The starting design is a 93-residue helical minibinder aimed at a bacteriohemerythrin from Desulfocapsaceae. Its third and fourth helices lie across a target loop and the helices beside it, with hydrophobic side chains in the middle of the interface and salt bridges along the edge.

Target: MTELIWKQSYNTGIHEIDIQHRQLLDYVNQLDTARKLNSRTKVKNVIEGMADYTLSHFAFEEALMEQANYPFTGPHRHIHKTLIARVVTFSERFKAGEDIADEFHALLRRWLINHIQRDDAAYVKPVRAHLRAIEQEKASSMEKKDPSSWLSRVAKKFFGG

Starting design: SLRELIDEIFEKIMDFFGDRGDEEFYEELEEAYERIRRAGREDFVEGLFELFDIVVDYLDDHDFFDDDDEAFDFLDDILSYFAEFADELEDEQ

Backbone model:
């Protein structure tokens, strides 16, 4: 299979996480296209964009876990650091002239699918519970306000930095 | 129970490594596990951190992430157990 297709089962139910996972999947597909076109310029651009987005994505996930007081945020952060180290190594090999696109695509494809499929079993449940508790506390104290806008802003503003 | 989950996590670690770990690694793991078994509830999370650190350091030092895609799957399984542990921890309050 060459193209990753988004599946309903990939949705975590945390809207911003689902958006970010879809973007990561799109980067993996862009890398697949770039490697098949044998274009070093396209491969370079995808690697750079993906590296930046992955860093932001992991920082966002870690911020959500911290805000939820999830006790195992540290282990999650360590695994994130391990993958980032692999991405950096591939980027350096690429800059040195190596042909790494096939190997890098294979790694990212396997990792991303596993990451997406296991988020419900890792941090997503306690994070969703925390977000619901915030929404319930706000609703009981504020009577009737704009809860959907507030929740989105809180998630992006505080957890994203 | 929380202790049952700790035992399951340790068993998962031992099952993953089988005979692939060295003697010093298994001794370190067993010592950390025994510390958790003697610990009170308030120290369980820190004890699980210790087990996790020992495991990840070994995987990294022996290039499991470079040569064995199963290492990422294994760590994801451990994180799933941690999520279950955190959920049980709140329920037992």
């Amino acid at each position: 299979m060459t193209e990753l297709i988004w599946k309903q089962s990939y949705n975590t139910g945390i809207h911003e996480i689902d958006i970010q996972h879809r973007q990561l999947l799109d980067y993996v597909n862009q890398l697949d296209t770039a490697r098949k076109l044998n274009s070093r310029t396209k491969v370079k651009n995808v690697i750079e964009g993906m590296a930046d987005y992955t860093l932001s994505h992991f920082a966002f996930e870690e911020a959500l876990m911290e805000q939820a007081n999830y006790p195992f945020t540290g282990p999650h952060r360590h695994i994130h650091k391990t993958l980032i180290a692999r991405v950096v190594t591939f980027s350096e090999r690429f800059k040195a002239g190596e042909d790494i696109a096939d190997e890098f695509h294979a790694l990212l494809r396997r990792w991303l699918i596993n990451h997406i499929q296991r988020d419900d079993a890792a941090y997503v449940k306690p994070v969703r519970a925390h977000l619901r508790a915030i929404e319930q506390e706000k609703a009981s104290s504020m009577e009737k306000k704009d809860p959907s806008s507030w929740l989105s802003r809180v998630a992006k503003k505080f957890f994203g930095g | 129970s929380l202790r049952e989950l700790i035992d399951e996590i340790f068993e998962k670690i031992m099952d993953f490594f089988g005979d692939r770990g060295d003697e010093e690694f298994y001794e370190e793991l067993e010592e950390a596990y025994e510390r958790i078994r003697r610990a009170g509830r308030e120290d369980f999370v820190e004890g699980l951190f210790e087990l996790f650190d020992i495991v990840v350091d070994y995987l990294d030092d022996h290039d499991f992430f470079d040569d064995d895609d199963e290492a990422f799957d294994f760590l994801d399984d451990i994180l799933s157990y941690f999520a279950e542990f955190a959920d049980e921890l709140e329920d037992e309050q």

Every structure and change in binding described here is a prediction, and none has been measured. Mutations are always in the binder. Each variant is built on, and compared with, the working design, meaning the best one so far.

## Valine at 83

Q: A83, on helix 4, rests against the target's A122, and its backbone hydrogen-bonds to the target's Y70. What's the verdict on A83V?

A: Unfavorable: predicted binding is much weaker. The variant finds no reliable placement on the target, perhaps because a branched side chain is too bulky for this spot.

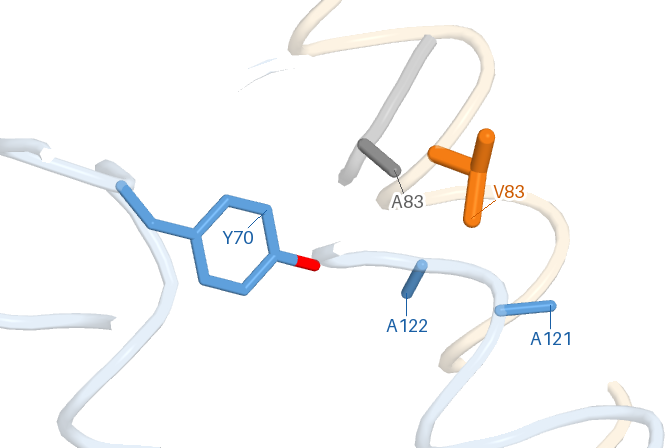
A83V beside the target's Y70, A121 and A122, with the old side chain in gray, the new one in orange and target residues in blue. The close-ups each come from a single predicted structure, whose polar contacts are dashed; some don't hold up in repeat predictions, and the text doesn't count them.

## Glutamate at 86

Q: A86, one turn along, nestles against the target's loop residues Y70, P71 and F72. How does A86E look for binding?

A: Poor; predicted binding deteriorates sharply, and no convincing complex forms. A long, charged side chain probably fits badly against these largely nonpolar rings.

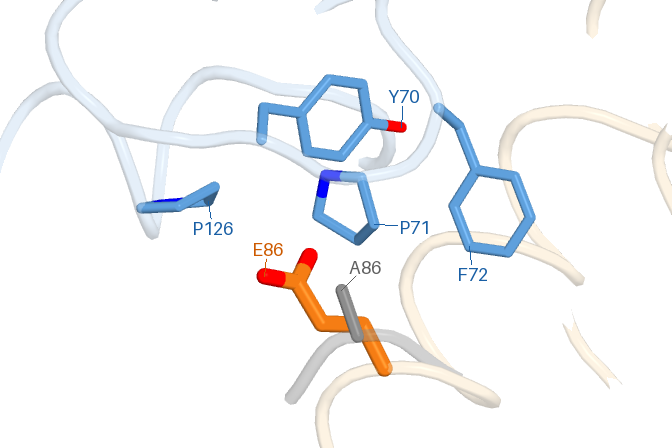
A86E with the target's Y70, P71, F72 and P126.

## Lysine at 30

Q: E30, on helix 2, has no steady contact with the target. Would swapping in E30K improve the working design?

A: No, it's predicted to be a lateral move. Lysine makes no lasting contact either, so the charge reversal is likely too remote to matter. E30 stays.

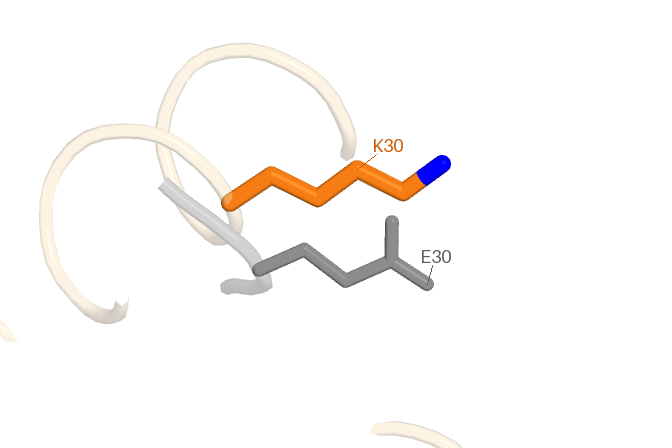
E30K, with no target residue close enough to draw.

## Positions 75 and 76

Q: On helix 4, L75 touches the target's I79, and D76 lies against the target's R118. Would L75V with D76Q make the binder better?

A: Probably not; the prediction is far worse, with no dependable binding position. Valine may fall short of the target's I79, but either mutation could be responsible.

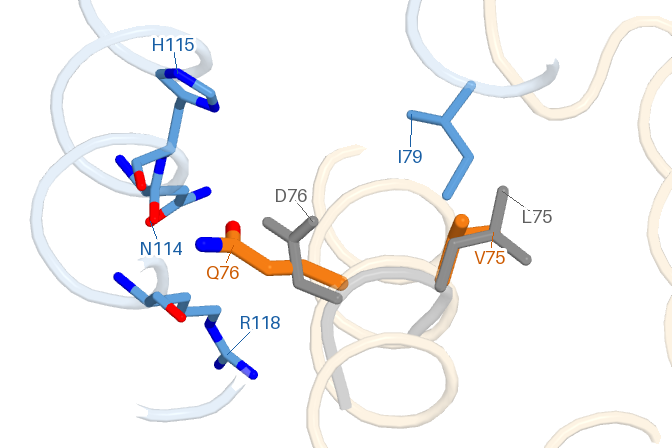
L75V and D76Q laid onto the earlier design's pose, with the target's I79, N114, H115 and R118.

## Serines at 69 and 79

Q: Also on helix 4, D69 forms a salt bridge with the target's R110, while L79 contacts the target's P75, H76 and I79. Does D69S with L79S help the binder stick?

A: No, predicted binding stays roughly where it was. S69 still touches the target's R110 without the salt bridge, and S79 trades the leucine's contacts for a hydrogen bond to the target's D119. The binder's D53 also gains one to the target's H78. Gains and losses may cancel, and neither mutation is kept.

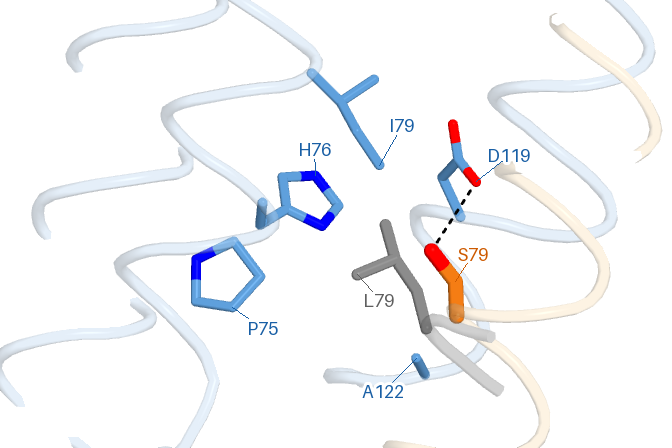
L79S with the target's P75, H76, I79, D119 and A122.

## Leucine at 52

Q: F52, on helix 3, lies against the target's P75 and H78. What's the verdict on F52L?

A: Unfavorable: much weaker predicted binding, and no clear way of docking. Leucine is still hydrophobic, which suggests that the size or flat face of the aromatic ring matters here.

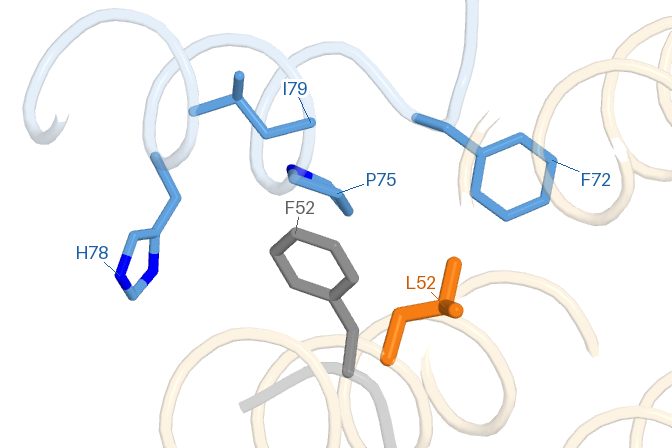
F52L with the target's F72, P75, H78 and I79.

## Lysine at 79

Q: L79 sits against the target's P75, H76 and I79. How does L79K look?

A: Unremarkable, with predicted binding about unchanged. K79 forms a salt bridge with the target's D119, but the binder shifts, and its V45 and L48 come away from the target's loop. That may offset the new charge pair, and L79 stays.

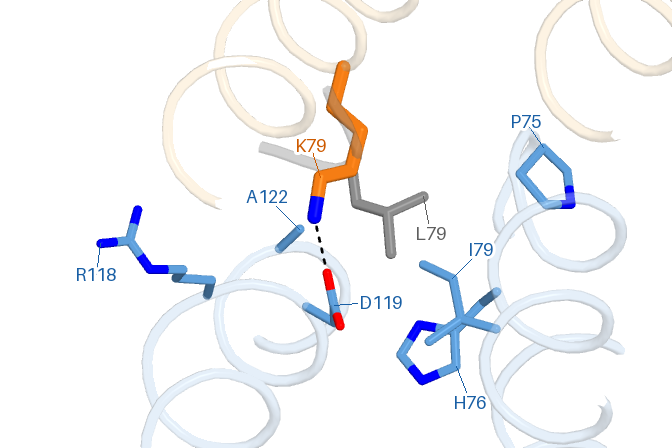
L79K with the target's P75, H76, I79, R118, D119 and A122.

## Positions 56 and 80

Q: V56, on helix 3, contacts the target's H78, while S80, on helix 4, only grazes the target's A121. Would swapping in V56T with S80V be an improvement?

A: Yes, a predicted improvement, and both mutations enter the working design. T56 keeps the histidine contact, and V80 settles against the target's A121. Extra nonpolar contact is a plausible reason, though neither mutation is tested alone.

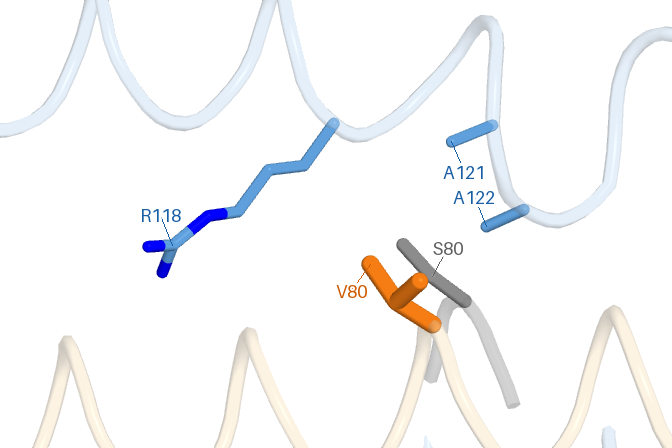
S80V with the target's R118, A121 and A122.

## Positions 79 and 86

Q: L79 meets the target's P75, H76 and I79, and A86 meets the target's Y70, P71 and F72. Would L79E with A86V make the binder better?

A: Probably not; predicted binding is far worse. E79 hydrogen-bonds to the target's H76 but presses against the target's acidic D119, which the binder's D76 now approaches too. V86 keeps its loop contacts, while the binder's A83 loses its backbone hydrogen bond. Charge repulsion, crowding at the loop or both could be to blame.

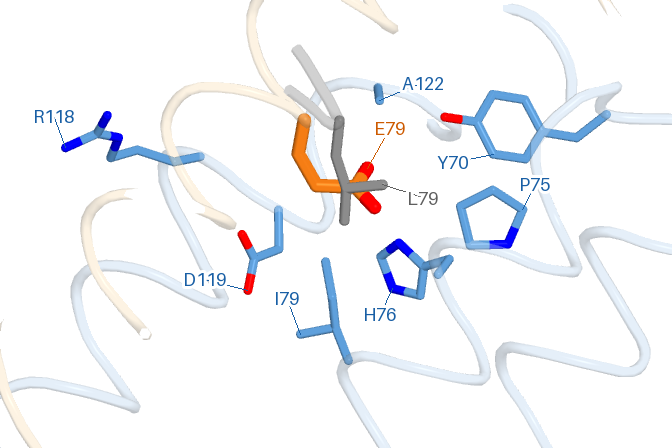
L79E with the target's Y70, P75, H76, I79, R118 and D119.

## Lysine at 82

Q: F82, on helix 4, leans on the target's F72 and P75. Does F82K help the binder stick?

A: No, it makes predicted binding much worse, leaving no trustworthy complex. Lysine probably cannot replace the ring's broad contact, and it brings a charge into a hydrophobic patch.

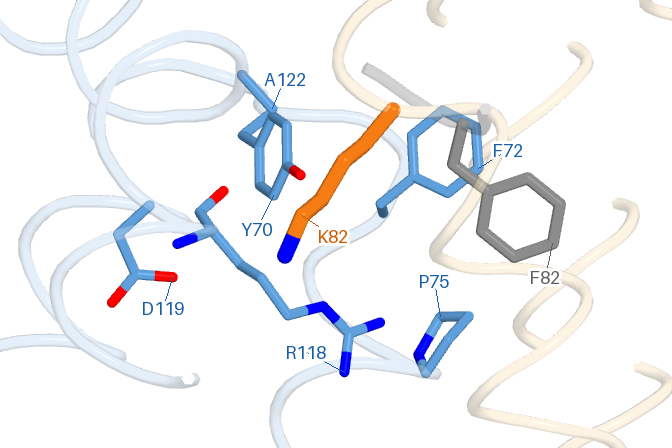
F82K with the target's Y70, F72, P75, R118, D119 and A122.

## Glutamine at 52

Q: In the current working design, F52 touches the target's P75, H78 and I79. What's the verdict on F52Q?

A: Unfavorable: predicted binding is far weaker, and the binder's placement becomes uncertain. A polar replacement fares as badly as leucine, strengthening the case for an aromatic ring.

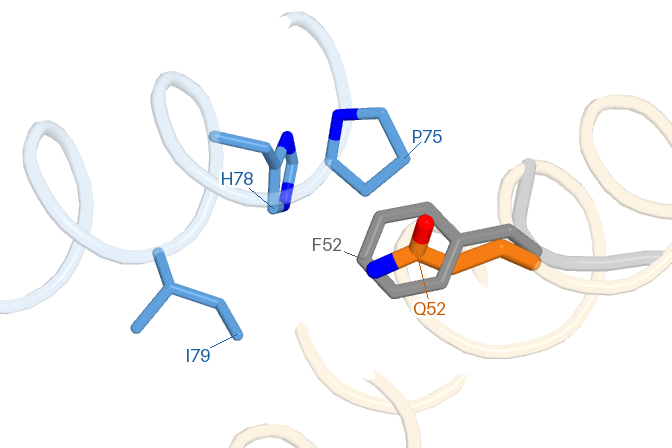
F52Q laid onto the earlier design's pose, with the target's P75, H78 and I79.

## Positions 72 and 83

Q: The binder's own F72, on helix 4, contacts the target's T82 and L83, while A83 meets the target's Y70 and A122. How does F72L with A83V look?

A: Poor; predicted binding falls steeply. L72 only brushes the target's T82, L83 and W111. V83 still touches the target's A122 but loses the backbone hydrogen bond. Since A83V alone was already damaging, the cost of F72L is unclear.

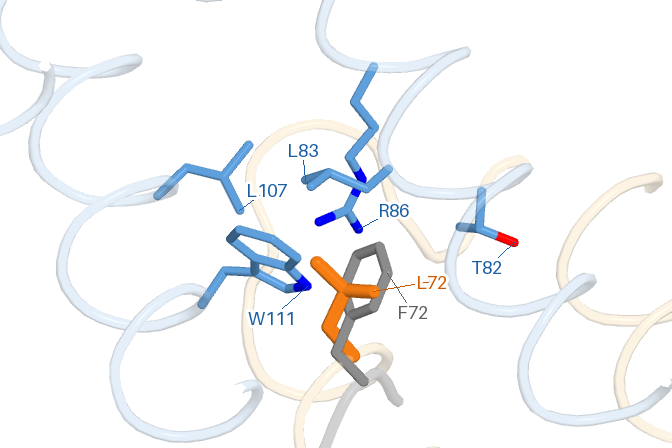
F72L with the target's T82, L83, R86, L107 and W111.

## Positions 83 and 85

Q: A83 sits by the target's Y70 and A122, and F85, also on helix 4, rests on the target's F72. Would swapping in A83E with F85I be an improvement?

A: No, it's a large predicted setback, with no credible docking. Glutamate may crowd position 83, and isoleucine gives up a contact between aromatic rings, but their effects can't be separated.

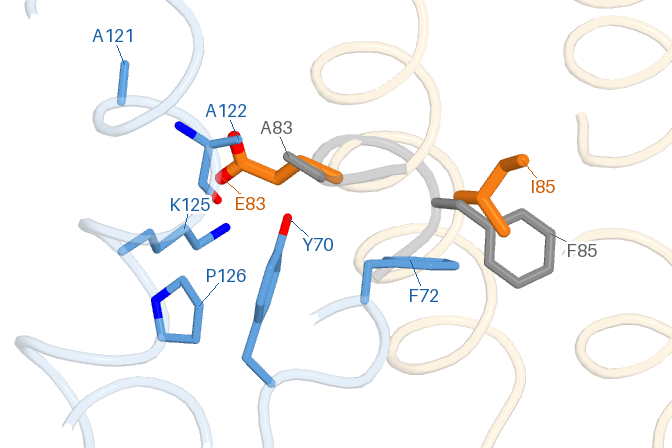
A83E and F85I with the target's Y70, F72, A121, A122, K125 and P126.

## Positions 65 and 79

Q: F65, in a binder loop, touches the target's T82 and hydrogen-bonds through its backbone to the target's R86. L79 contacts the target's P75, H76 and I79. Would F65Y with L79I make the binder better?

A: Probably not; predicted binding looks unchanged. Both conservative replacements keep those contacts, which likely explains the tie, although the binder's A83 loses its backbone hydrogen bond. Neither is carried forward.

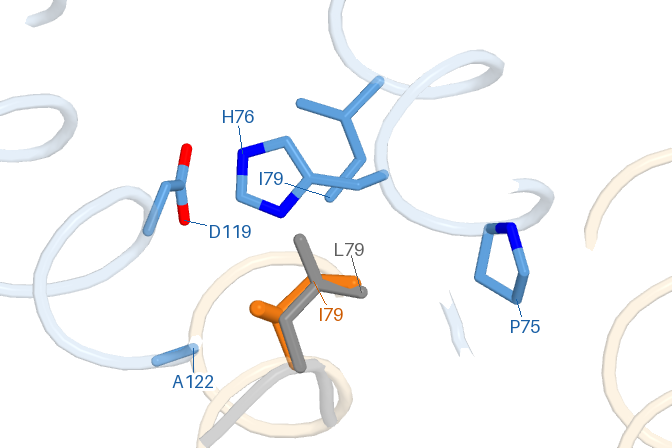
L79I with the target's P75, H76, I79, D119 and A122.

## Methionine at 65

Q: F65 meets the target's T82 and, through its backbone, the target's R86. Does F65M help the binder stick?

A: No, predicted binding holds about level, and F65 stays. Methionine preserves both interactions, so a ring seems optional here. A backbone hydrogen bond needs no particular side chain.

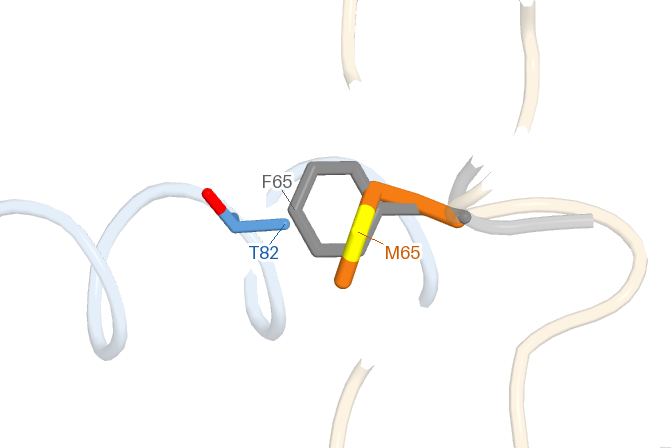
F65M with the target's T82.

## Phenylalanine at 79

Q: L79 fits against the target's P75, H76 and I79. What's the verdict on L79F?

A: Unfavorable: much weaker predicted binding. F79 keeps those contacts and reaches the target's D119, but the binder's A83 and A86 lose hold of the target's Y70, and its V45 leaves the target's F72. A rigid ring may wedge the surfaces apart where smaller or more flexible side chains fit.

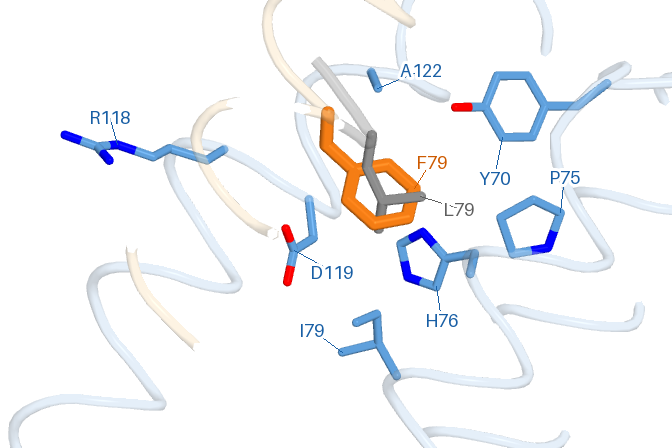
L79F with the target's Y70, P75, H76, I79, R118 and D119.

## Glycine at 83

Q: A83 has its methyl group against the target's A122 and its backbone bonded to the target's Y70. How does A83G look?

A: Promising: predicted binding improves, and G83 joins the working design. Glycine only skims those residues, so its own contacts don't explain the gain. Losing the methyl may let helix 4 settle differently, consistent with the poor showing of larger residues here. The binder's F72 now reaches the target's R86, and its D76 comes up against the target's D119.

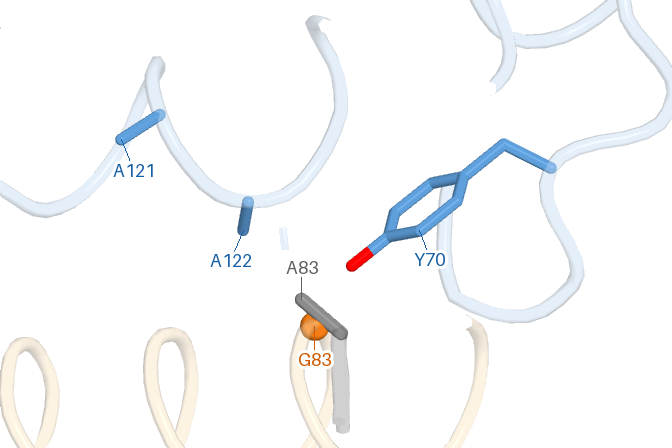
A83G with the target's Y70, A121 and A122.

## Serine at 76

Q: D76 now lies against the target's D119, another negative charge. Would swapping in D76S improve the working design?

A: Yes, a predicted improvement, and it is kept. S76 hydrogen-bonds to the target's N114 and D119 and touches the target's R118, although the binder's D73 loses its hydrogen bond to that asparagine. A small, neutral hydroxyl probably turns repulsion into attraction.

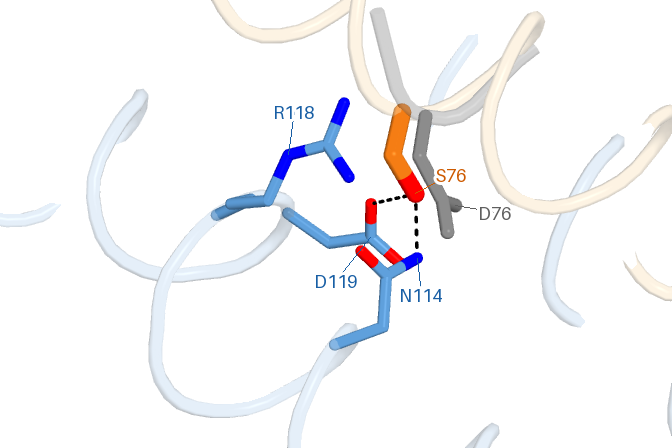
D76S with the target's N114, R118 and D119.

## The resulting design

The best design overall carries V56T, D76S, S80V and A83G. It is predicted to bind far better than the starting design, with a confidently modelled interface.

Final design: SLRELIDEIFEKIMDFFGDRGDEEFYEELEEAYERIRRAGREDFVEGLFELFDIVTDYLDDHDFFDDDDEAFDFLSDILVYFGEFADELEDEQ

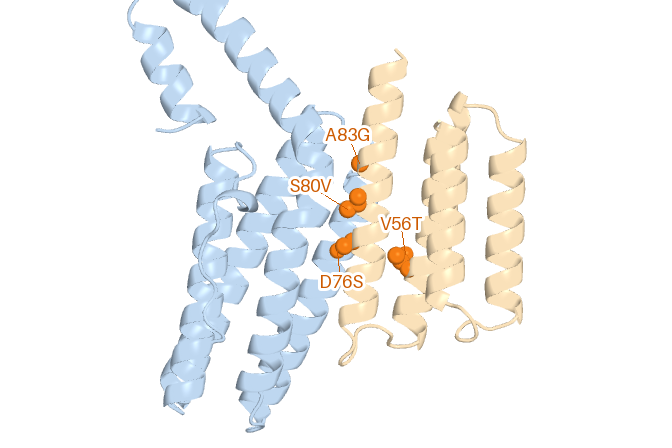
The whole final complex, with the target in pale blue, the binder in pale orange and side chains that differ from the start as orange spheres.

## What this target wants

The predictions favor a hydrophobic core over the target's F72, P75, H78 and I79. The binder's F52 and F82 have the strongest case for staying aromatic. Its F72, L75 and F85 also look worth keeping, though they were changed only in pairs.

Where helix 4 passes the target's Y70 and A122, the predictions favor small residues: glycine at binder position 83 and alanine at 86. Near the target's D119, they favor serine over aspartate at 76, at least with G83 in place. T56 and V80 are favored as a pair. Positions 65 and 79 are more forgiving, with methionine tolerated at the first and lysine at the second.

The changes to avoid, by these predictions, are added bulk at 83, a charge at 82 or 86, phenylalanine at 79, and probably any acidic side chain pressed against the target's D119.